# Reshaping an antibody against a BlaI/MecI/CopY regulator

Our target is a BlaI/MecI/CopY family transcriptional regulator from an unclassified Clostridioides, possibly just one domain of it.

Here is its sequence: MLIQKIPQAELKIMKFIWKKNSIVTSKEIVVAMELECDWKQTTTLTLLRKLVEKNFLYAERIKGLTHYEIIITKEIYLQFITKKFLEEVHSSSIESLFSSLEEVYSSSIESLISALEDYLTINKKS

The site spans a helix, neighboring strands and a loop.

We approach it with this antibody Fv: VH: QVQLVQSGAEVKKPGASVKVSCKASGFTFTNYIMHWVRQAPGQRLEWMGWIDMNEGEKIYDAKFQGRVTITRDTSASTAYMELSSLRSEDTAVYYCARRAVNQGNKYVWGQGTLVTVSS VL: DIVMTQSPDSLAVSLGERATINCKSSQSLLESDIQLYLLAWYQQKPGQPPKLLIYWRPIFLSGVPDRFSGSGSGTDFTLTISSLQAEDVAVYYCKQYHDSHTFGGGTKVEIK

The light chain meets the helix around target Arg49 and the strand around target Arg61, while the heavy chain covers target Ile23, Ile62 and Glu69. From here on, antibody residues are labelled heavy or light and numbered sequentially along each chain; unlabelled residues are the target's. None of these antibodies has been made or tested, so every structure and binding effect is a prediction.

## 1. Heavy Ile33Ala

We begin with heavy Ile33Ala in CDR-H1. The isoleucine rests against Ile23 and Glu69, and its backbone hydrogen-bonds to Glu69. The predicted outcome for binding is a large improvement, and this becomes our working design.

Alanine only grazes those residues, and heavy Arg99 loses its salt bridge to Glu69. However, heavy Asn102 gains hydrogen bonds to the backbones of Ile71 and Thr73. Removing bulk may let the heavy loops settle more favorably.

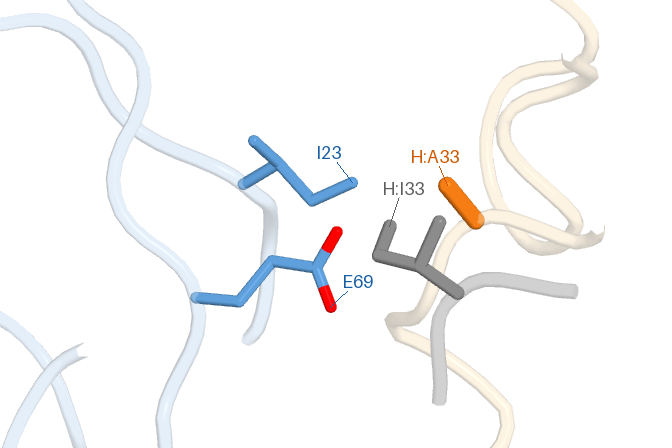
Heavy Ile33Ala is shown near Ile23 and Glu69, with the old side chain gray, the new one orange and target residues blue. Each close-up shows one of several predicted models, with close polar atoms joined by dashes; only those that persist from model to model count as bonds in the text.

## 2. Light Ile34Val

Light Ile34Val shortens a CDR-L1 side chain that touches Leu48 and Arg49. Relative to the working design, this mutant is expected to bind far worse.

Valine keeps both contacts and adds Tyr68, while heavy Asn102 and heavy Asn105 lose hydrogen bonds elsewhere. The local contacts don't explain so large a drop.

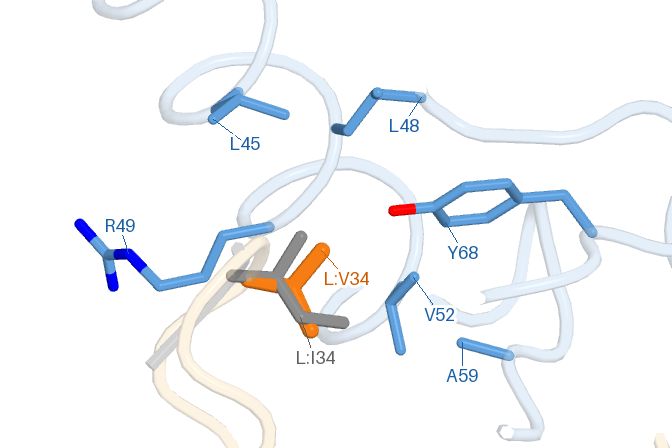
Light Ile34Val sits beside Leu48, Arg49 and Tyr68.

## 3. Heavy Phe29Ser, Tyr32His and Asn105Ile

Heavy Phe29 touches Thr73, heavy Tyr32 skims Ile23 and Glu69, and heavy Asn105 hydrogen-bonds to Asn55 while touching Ile71. Should they become serine, histidine and isoleucine, predicted affinity falls.

Histidine bonds to the Ile70 backbone, but serine leaves the target and isoleucine keeps only Ile71. Those losses may outweigh the gain, though we can't separate the changes.

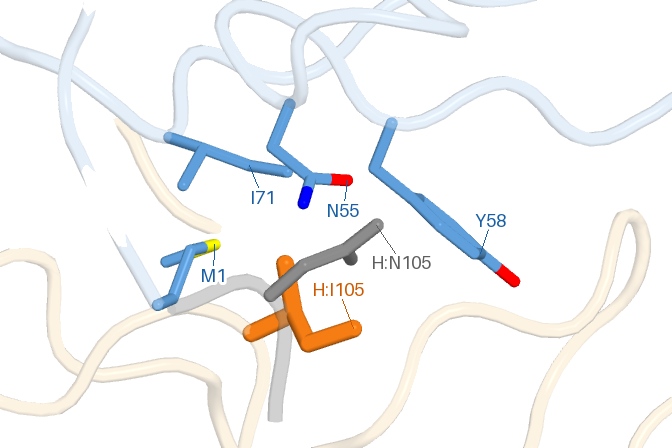
Heavy Asn105Ile appears with Asn55, Tyr58 and Ile71.

## 4. Heavy His35Asn and light Tyr97Phe

Heavy His35 just brushes Glu60. Light Tyr97, in CDR-L3, lies along Tyr58, Ala59 and Glu60 and pairs backbones with Arg61. Against the working design, the mutant with asparagine and phenylalanine here loses on computed affinity.

Asparagine makes no lasting contact. Phenylalanine retains Glu60 and the backbone bond but releases Tyr58 and Ala59. The hydroxyl may help position the ring, although the heavy change could also be responsible.

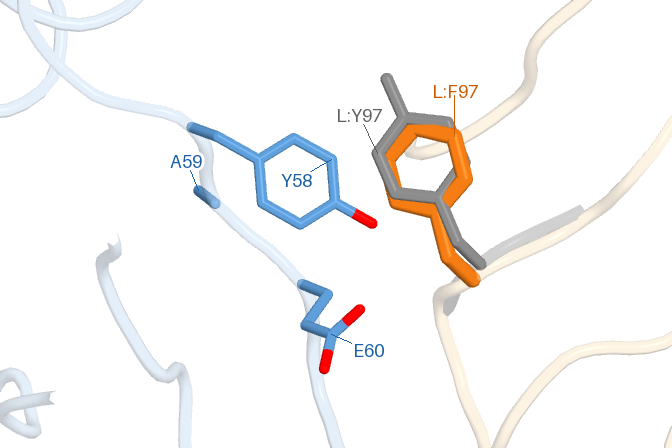
Light Tyr97Phe is drawn with Tyr58, Ala59 and Glu60.

## 5. Heavy Val101Leu and Asn105Gln, light Ile34Val

Now we change heavy Val101, marginally touching Ile70, Ile71 and Thr73, to leucine, and heavy Asn105, against Asn55 and Ile71, to glutamine. Light Ile34, on Leu48 and Arg49, becomes valine. The modelled result is a decline in binding.

The antibody shifts. Leucine meets Ile71 and glutamine bonds to Tyr58, but valine disengages. Since light Ile34Val hurts alone, it is a plausible contributor.

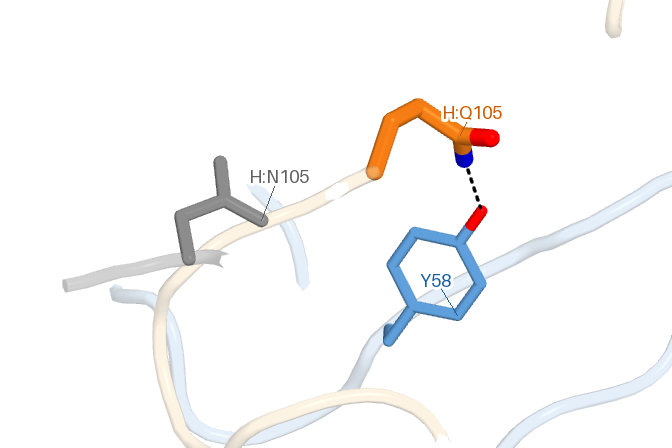
Heavy Asn105Gln is shown near Tyr58, with the old antibody overlaid on the new pose.

## 6. Light Leu36Asp

Light Leu36Asp replaces a leucine nestled against Arg49, Val52 and Glu53. Compared with the working design, we expect much weaker binding.

Aspartate keeps only a glancing contact with Val52. It probably suffers both from losing nonpolar surface and from bringing negative charge near Glu53.

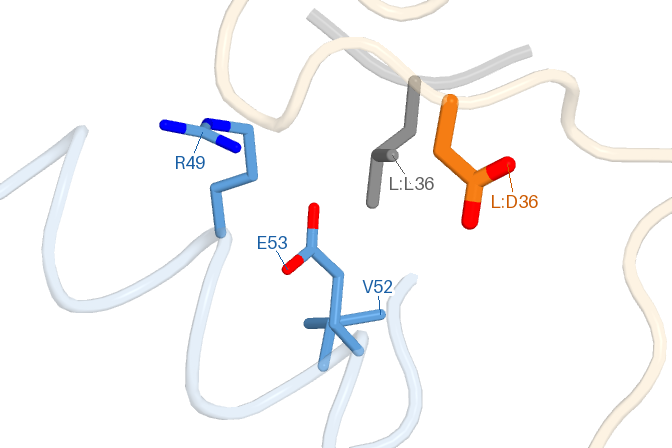
Light Leu36Asp faces Arg49, Val52 and Glu53.

## 7. Heavy Phe29Asp and Arg99Tyr

Heavy Phe29 contacts Thr73, and heavy Arg99, in CDR-H3, leans on Tyr58 and Glu69. Should the antibody carry aspartate and tyrosine there, its predicted affinity drops sharply.

No reliable bound arrangement emerges, so we have no new contacts to read. Losing a positive charge beside Glu69 is one possible cause.

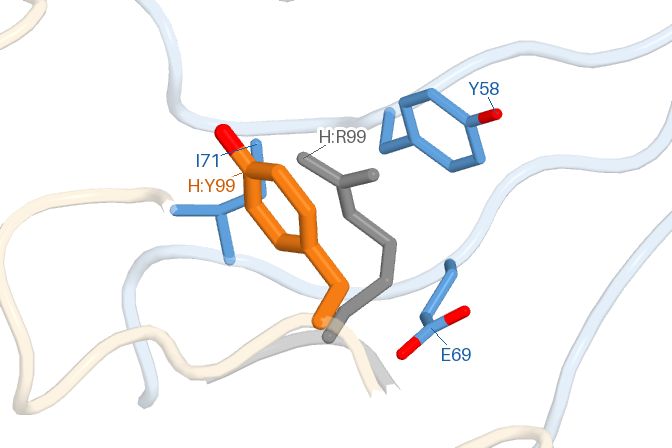
Heavy Arg99Tyr appears with Tyr58, Glu69 and Ile71.

## 8. Heavy Asn31Ile and Tyr32Gly, light Ser100Gly

Heavy Asn31 touches Asn21 and Ser22, heavy Tyr32 skims Ile23 and Glu69, and light Ser100 pairs backbones with Arg61. Against the working design, this triple mutant wins on predicted affinity, and all three changes carry forward.

Isoleucine spans Asn21 and Ile70, and both glycines preserve their predecessors' contacts. Nearby, heavy Asp52 bonds to the Ile23 backbone and heavy Asn54 to Ser22. Hydrophobic contact with Ile70 and a better-seated CDR-H2 may both help, but no change earns the credit alone.

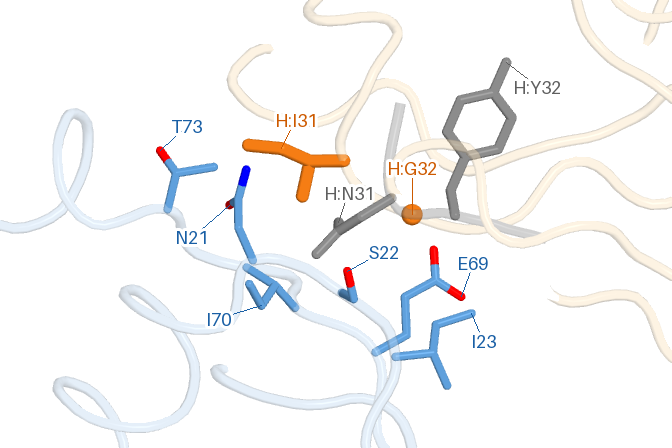
Heavy Asn31Ile and Tyr32Gly lie near Asn21, Ile23, Glu69 and Ile70.

## 9. Heavy Glu57Arg and light Tyr37Asn

Next come heavy Glu57Arg in CDR-H2 and light Tyr37Asn in CDR-L1, where neither original residue consistently touches the target. The computed outcome is improved binding, so both join the working design.

Arginine hydrogen-bonds to the Ile23 backbone, something glutamate's side chain is poorly equipped to do as a donor. The asparagine stays clear of the target, yet light Asp33 gains a bond to Thr66 and light Tyr55 to Asn55. Direct and indirect effects may both contribute.

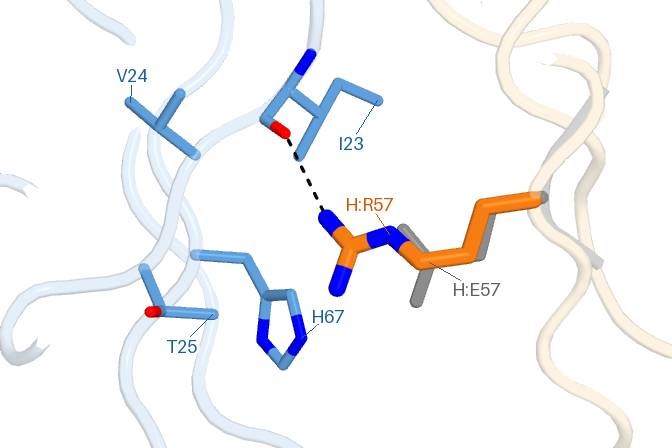
Heavy Glu57Arg is drawn with Ile23, Thr25 and His67.

## 10. Light Tyr97Arg

Light Tyr97Arg replaces the ring lying along Tyr58, Ala59 and Glu60. Relative to the working design, this mutant is predicted to bind worse.

Arginine keeps Tyr58, Glu60 and the Arg61 backbone pairing, and even bonds to the Ala59 backbone. But the recently gained bonds to Thr66 and Asn55 disappear. Tyrosine's particular shape may seat the light chain better.

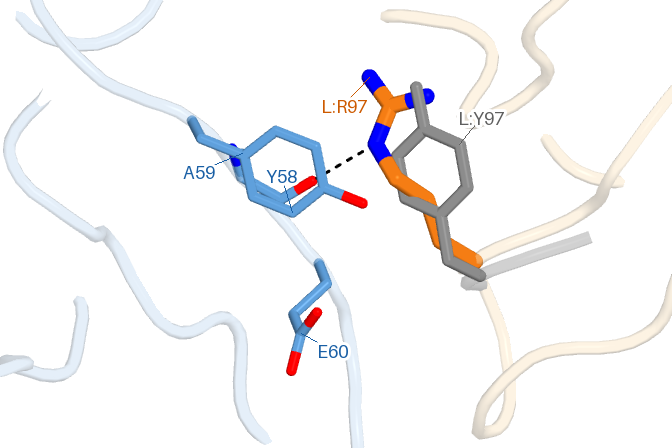
Light Tyr97Arg sits alongside Tyr58, Ala59 and Glu60.

## 11. Heavy Asn54Gly and Arg57Gln, light Leu38Val

Heavy Asn54 hydrogen-bonds to Ser22 and the backbones of Lys20 and Asn21, heavy Arg57 bonds to the Ile23 backbone, and light Leu38 touches Glu60. Should they become glycine, glutamine and valine, expected affinity falls steeply.

All three replacements make only faint contact, and heavy Glu55 loses its bond to Ser22. Dismantling this polar network is a likely cause, though the light change may add to it.

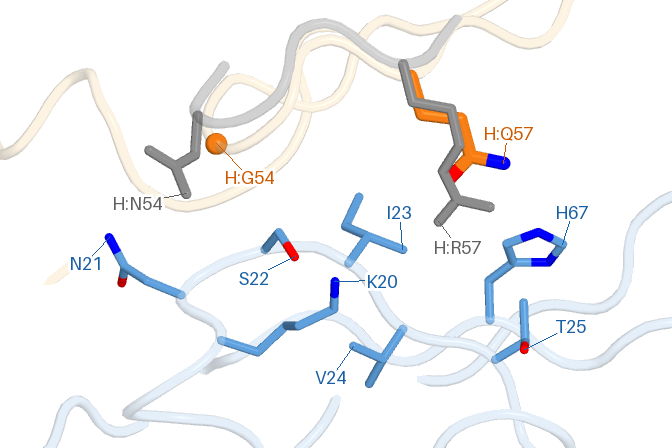
Heavy Asn54Gly and Arg57Gln appear beside Lys20, Asn21, Ser22 and Ile23.

## 12. Heavy Asp52Val and light Gly100Tyr

Heavy Asp52 touches Ser22 and Ile23, bonding to the latter's backbone, while light Gly100 pairs backbones with Arg61. Against the working design, the valine and tyrosine mutant loses on modelled affinity.

Tyrosine keeps the pairing and adds Ile62 and Lys63. Valine still touches Ile23, but its side chain cannot hydrogen-bond, and heavy Ala33 and heavy Trp50 also lose bonds. The added surface may not repay those polar losses.

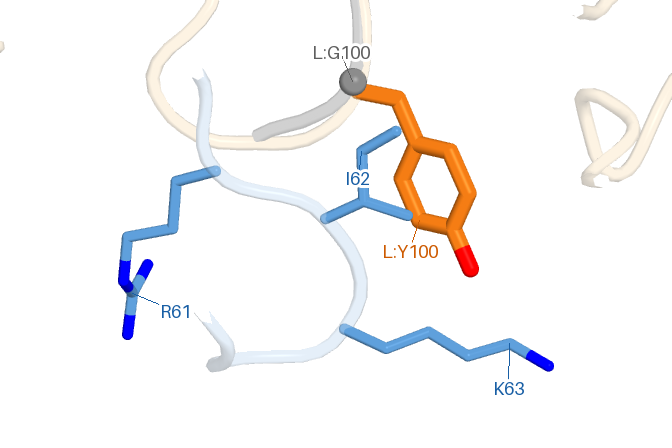
Light Gly100Tyr is shown with Arg61, Ile62 and Lys63.

## 13. Heavy Gly32Pro, Asp52Asn and Ile59Thr

Here proline replaces heavy Gly32, which skims Ile23 and Glu69. Asparagine replaces heavy Asp52 at Ser22 and Ile23, and threonine replaces heavy Ile59 at Ile62 and His67. The predicted outcome is a large decline in binding.

The antibody can't be placed with confidence, so contacts offer no explanation. Proline might distort a loop where glycine allows freedom.

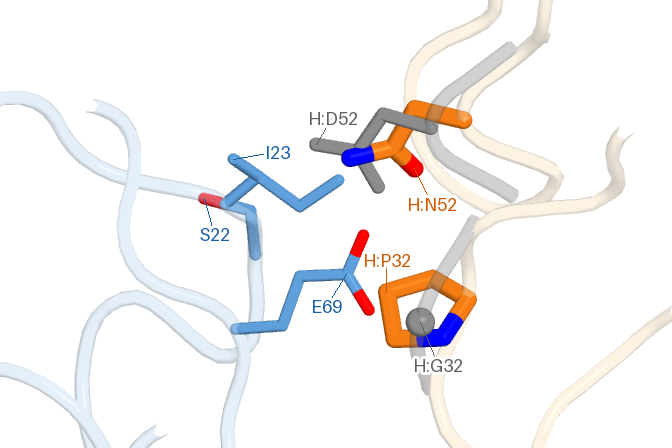
Heavy Asp52Asn and Gly32Pro appear with Ser22, Ile23 and Glu69.

## 14. Heavy Asn102Trp, light Tyr97Trp and His98Val

Heavy Asn102 touches Ile76, light Tyr97 follows Tyr58 through Arg61, and light His98 rests on Arg61, bonding through its own backbone. With two tryptophans and a valine there, binding is predicted to be far worse than the working design's.

The tryptophans keep most contacts and add bonds to the Ile71 and Ala59 backbones, but valine scarcely reaches Arg61. That loss, or the added bulk, could be responsible.

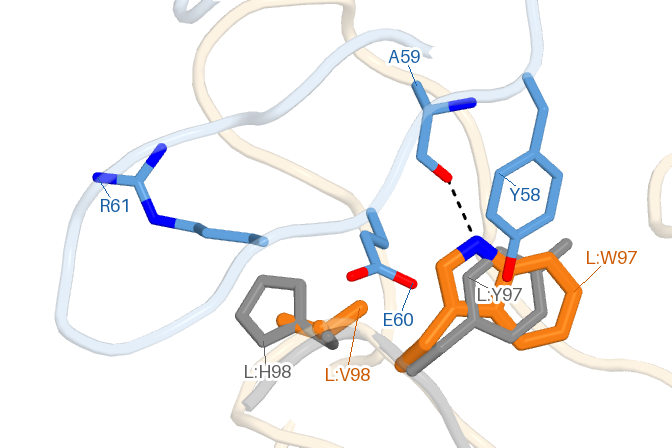
Light Tyr97Trp and His98Val lie along Tyr58, Ala59, Glu60 and Arg61.

## 15. Light Ile34His and Leu38Met

Light Ile34 now contacts Leu48, Arg49, Val52 and Tyr68, and light Leu38 touches Glu60. Should they become histidine and methionine, predicted affinity holds roughly steady, and we keep the working design.

Histidine trades Leu48 and Val52 for Thr66 and a hydrogen bond to Tyr68, while methionine adds Ala59 and Arg61. Light Asp33 loses Ser26 and Leu45. Gains and losses seem to cancel.

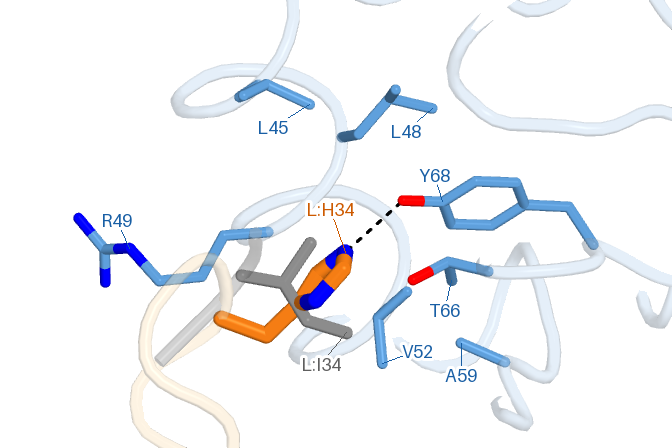
Light Ile34His is shown among Leu48, Arg49, Val52, Thr66 and Tyr68.

## 16. Heavy Gly32Gln and Asn105Gln

Heavy Gly32 lightly brushes Ile23 and Glu69, and heavy Asn105 now touches Met1. Against the working design, the double glutamine mutant loses on predicted affinity.

Heavy Gln32 contacts Glu69 and bonds to the Ile70 backbone, while heavy Gln105 moves to Tyr58. Heavy Asn54, however, loses its packing with Asn21 and its bond to Ser22, so the new contacts may come at CDR-H2's expense.

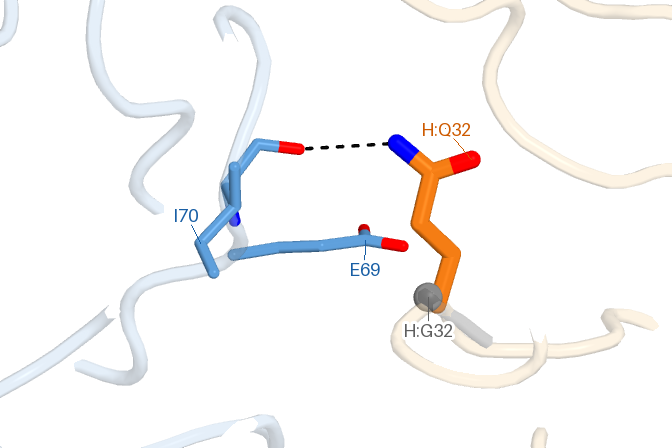
Heavy Gly32Gln sits beside Glu69 and Ile70.

## What this target wants

Our best design is mutant 9, predicted to bind far better than the start. It carries heavy Asn31Ile, Tyr32Gly, Ile33Ala and Glu57Arg, with light Tyr37Asn and Ser100Gly.

Here is its sequence: VH: QVQLVQSGAEVKKPGASVKVSCKASGFTFTIGAMHWVRQAPGQRLEWMGWIDMNEGRKIYDAKFQGRVTITRDTSASTAYMELSSLRSEDTAVYYCARRAVNQGNKYVWGQGTLVTVSS VL: DIVMTQSPDSLAVSLGERATINCKSSQSLLESDIQLNLLAWYQQKPGQPPKLLIYWRPIFLSGVPDRFSGSGSGTDFTLTISSLQAEDVAVYYCKQYHDGHTFGGGTKVEIK

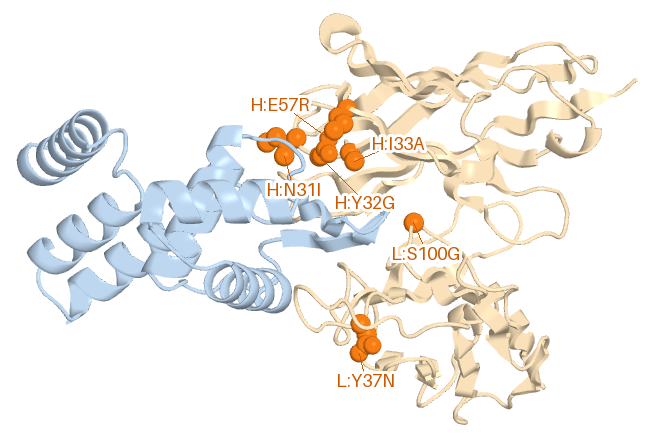
The whole complex shows the target pale blue, the antibody pale orange and side chains differing from the start as orange spheres.

On the heavy chain, the predictions favor a small residue at heavy 33, our only gain traced to a single change. Hydrophobic heavy Ile31 and compact heavy Gly32 succeed as part of a combination. Facing Lys20 through Ile23, the preference is for hydrogen-bonding side chains: heavy Asp52, Asn54, Glu55 and Arg57. Heavy Trp50 and heavy Ile59 supply nonpolar cover for Ile62 and His67.

On the light chain, the predictions favor hydrophobic light Ile34 and light Leu36 against the helix, and light Tyr97 along the strand, where CDR-L3 bonds to Arg61 through its backbone. Salt bridges join light Glu31 to Arg61 and light Arg57 to Glu53.

They disfavor valine at light 34, aspartate at light 36, arginine at light 97, and combinations that strip CDR-H2 of hydrogen bonds. Several mutants gain a bond and still lose predicted affinity, so weigh every new contact against what it displaces.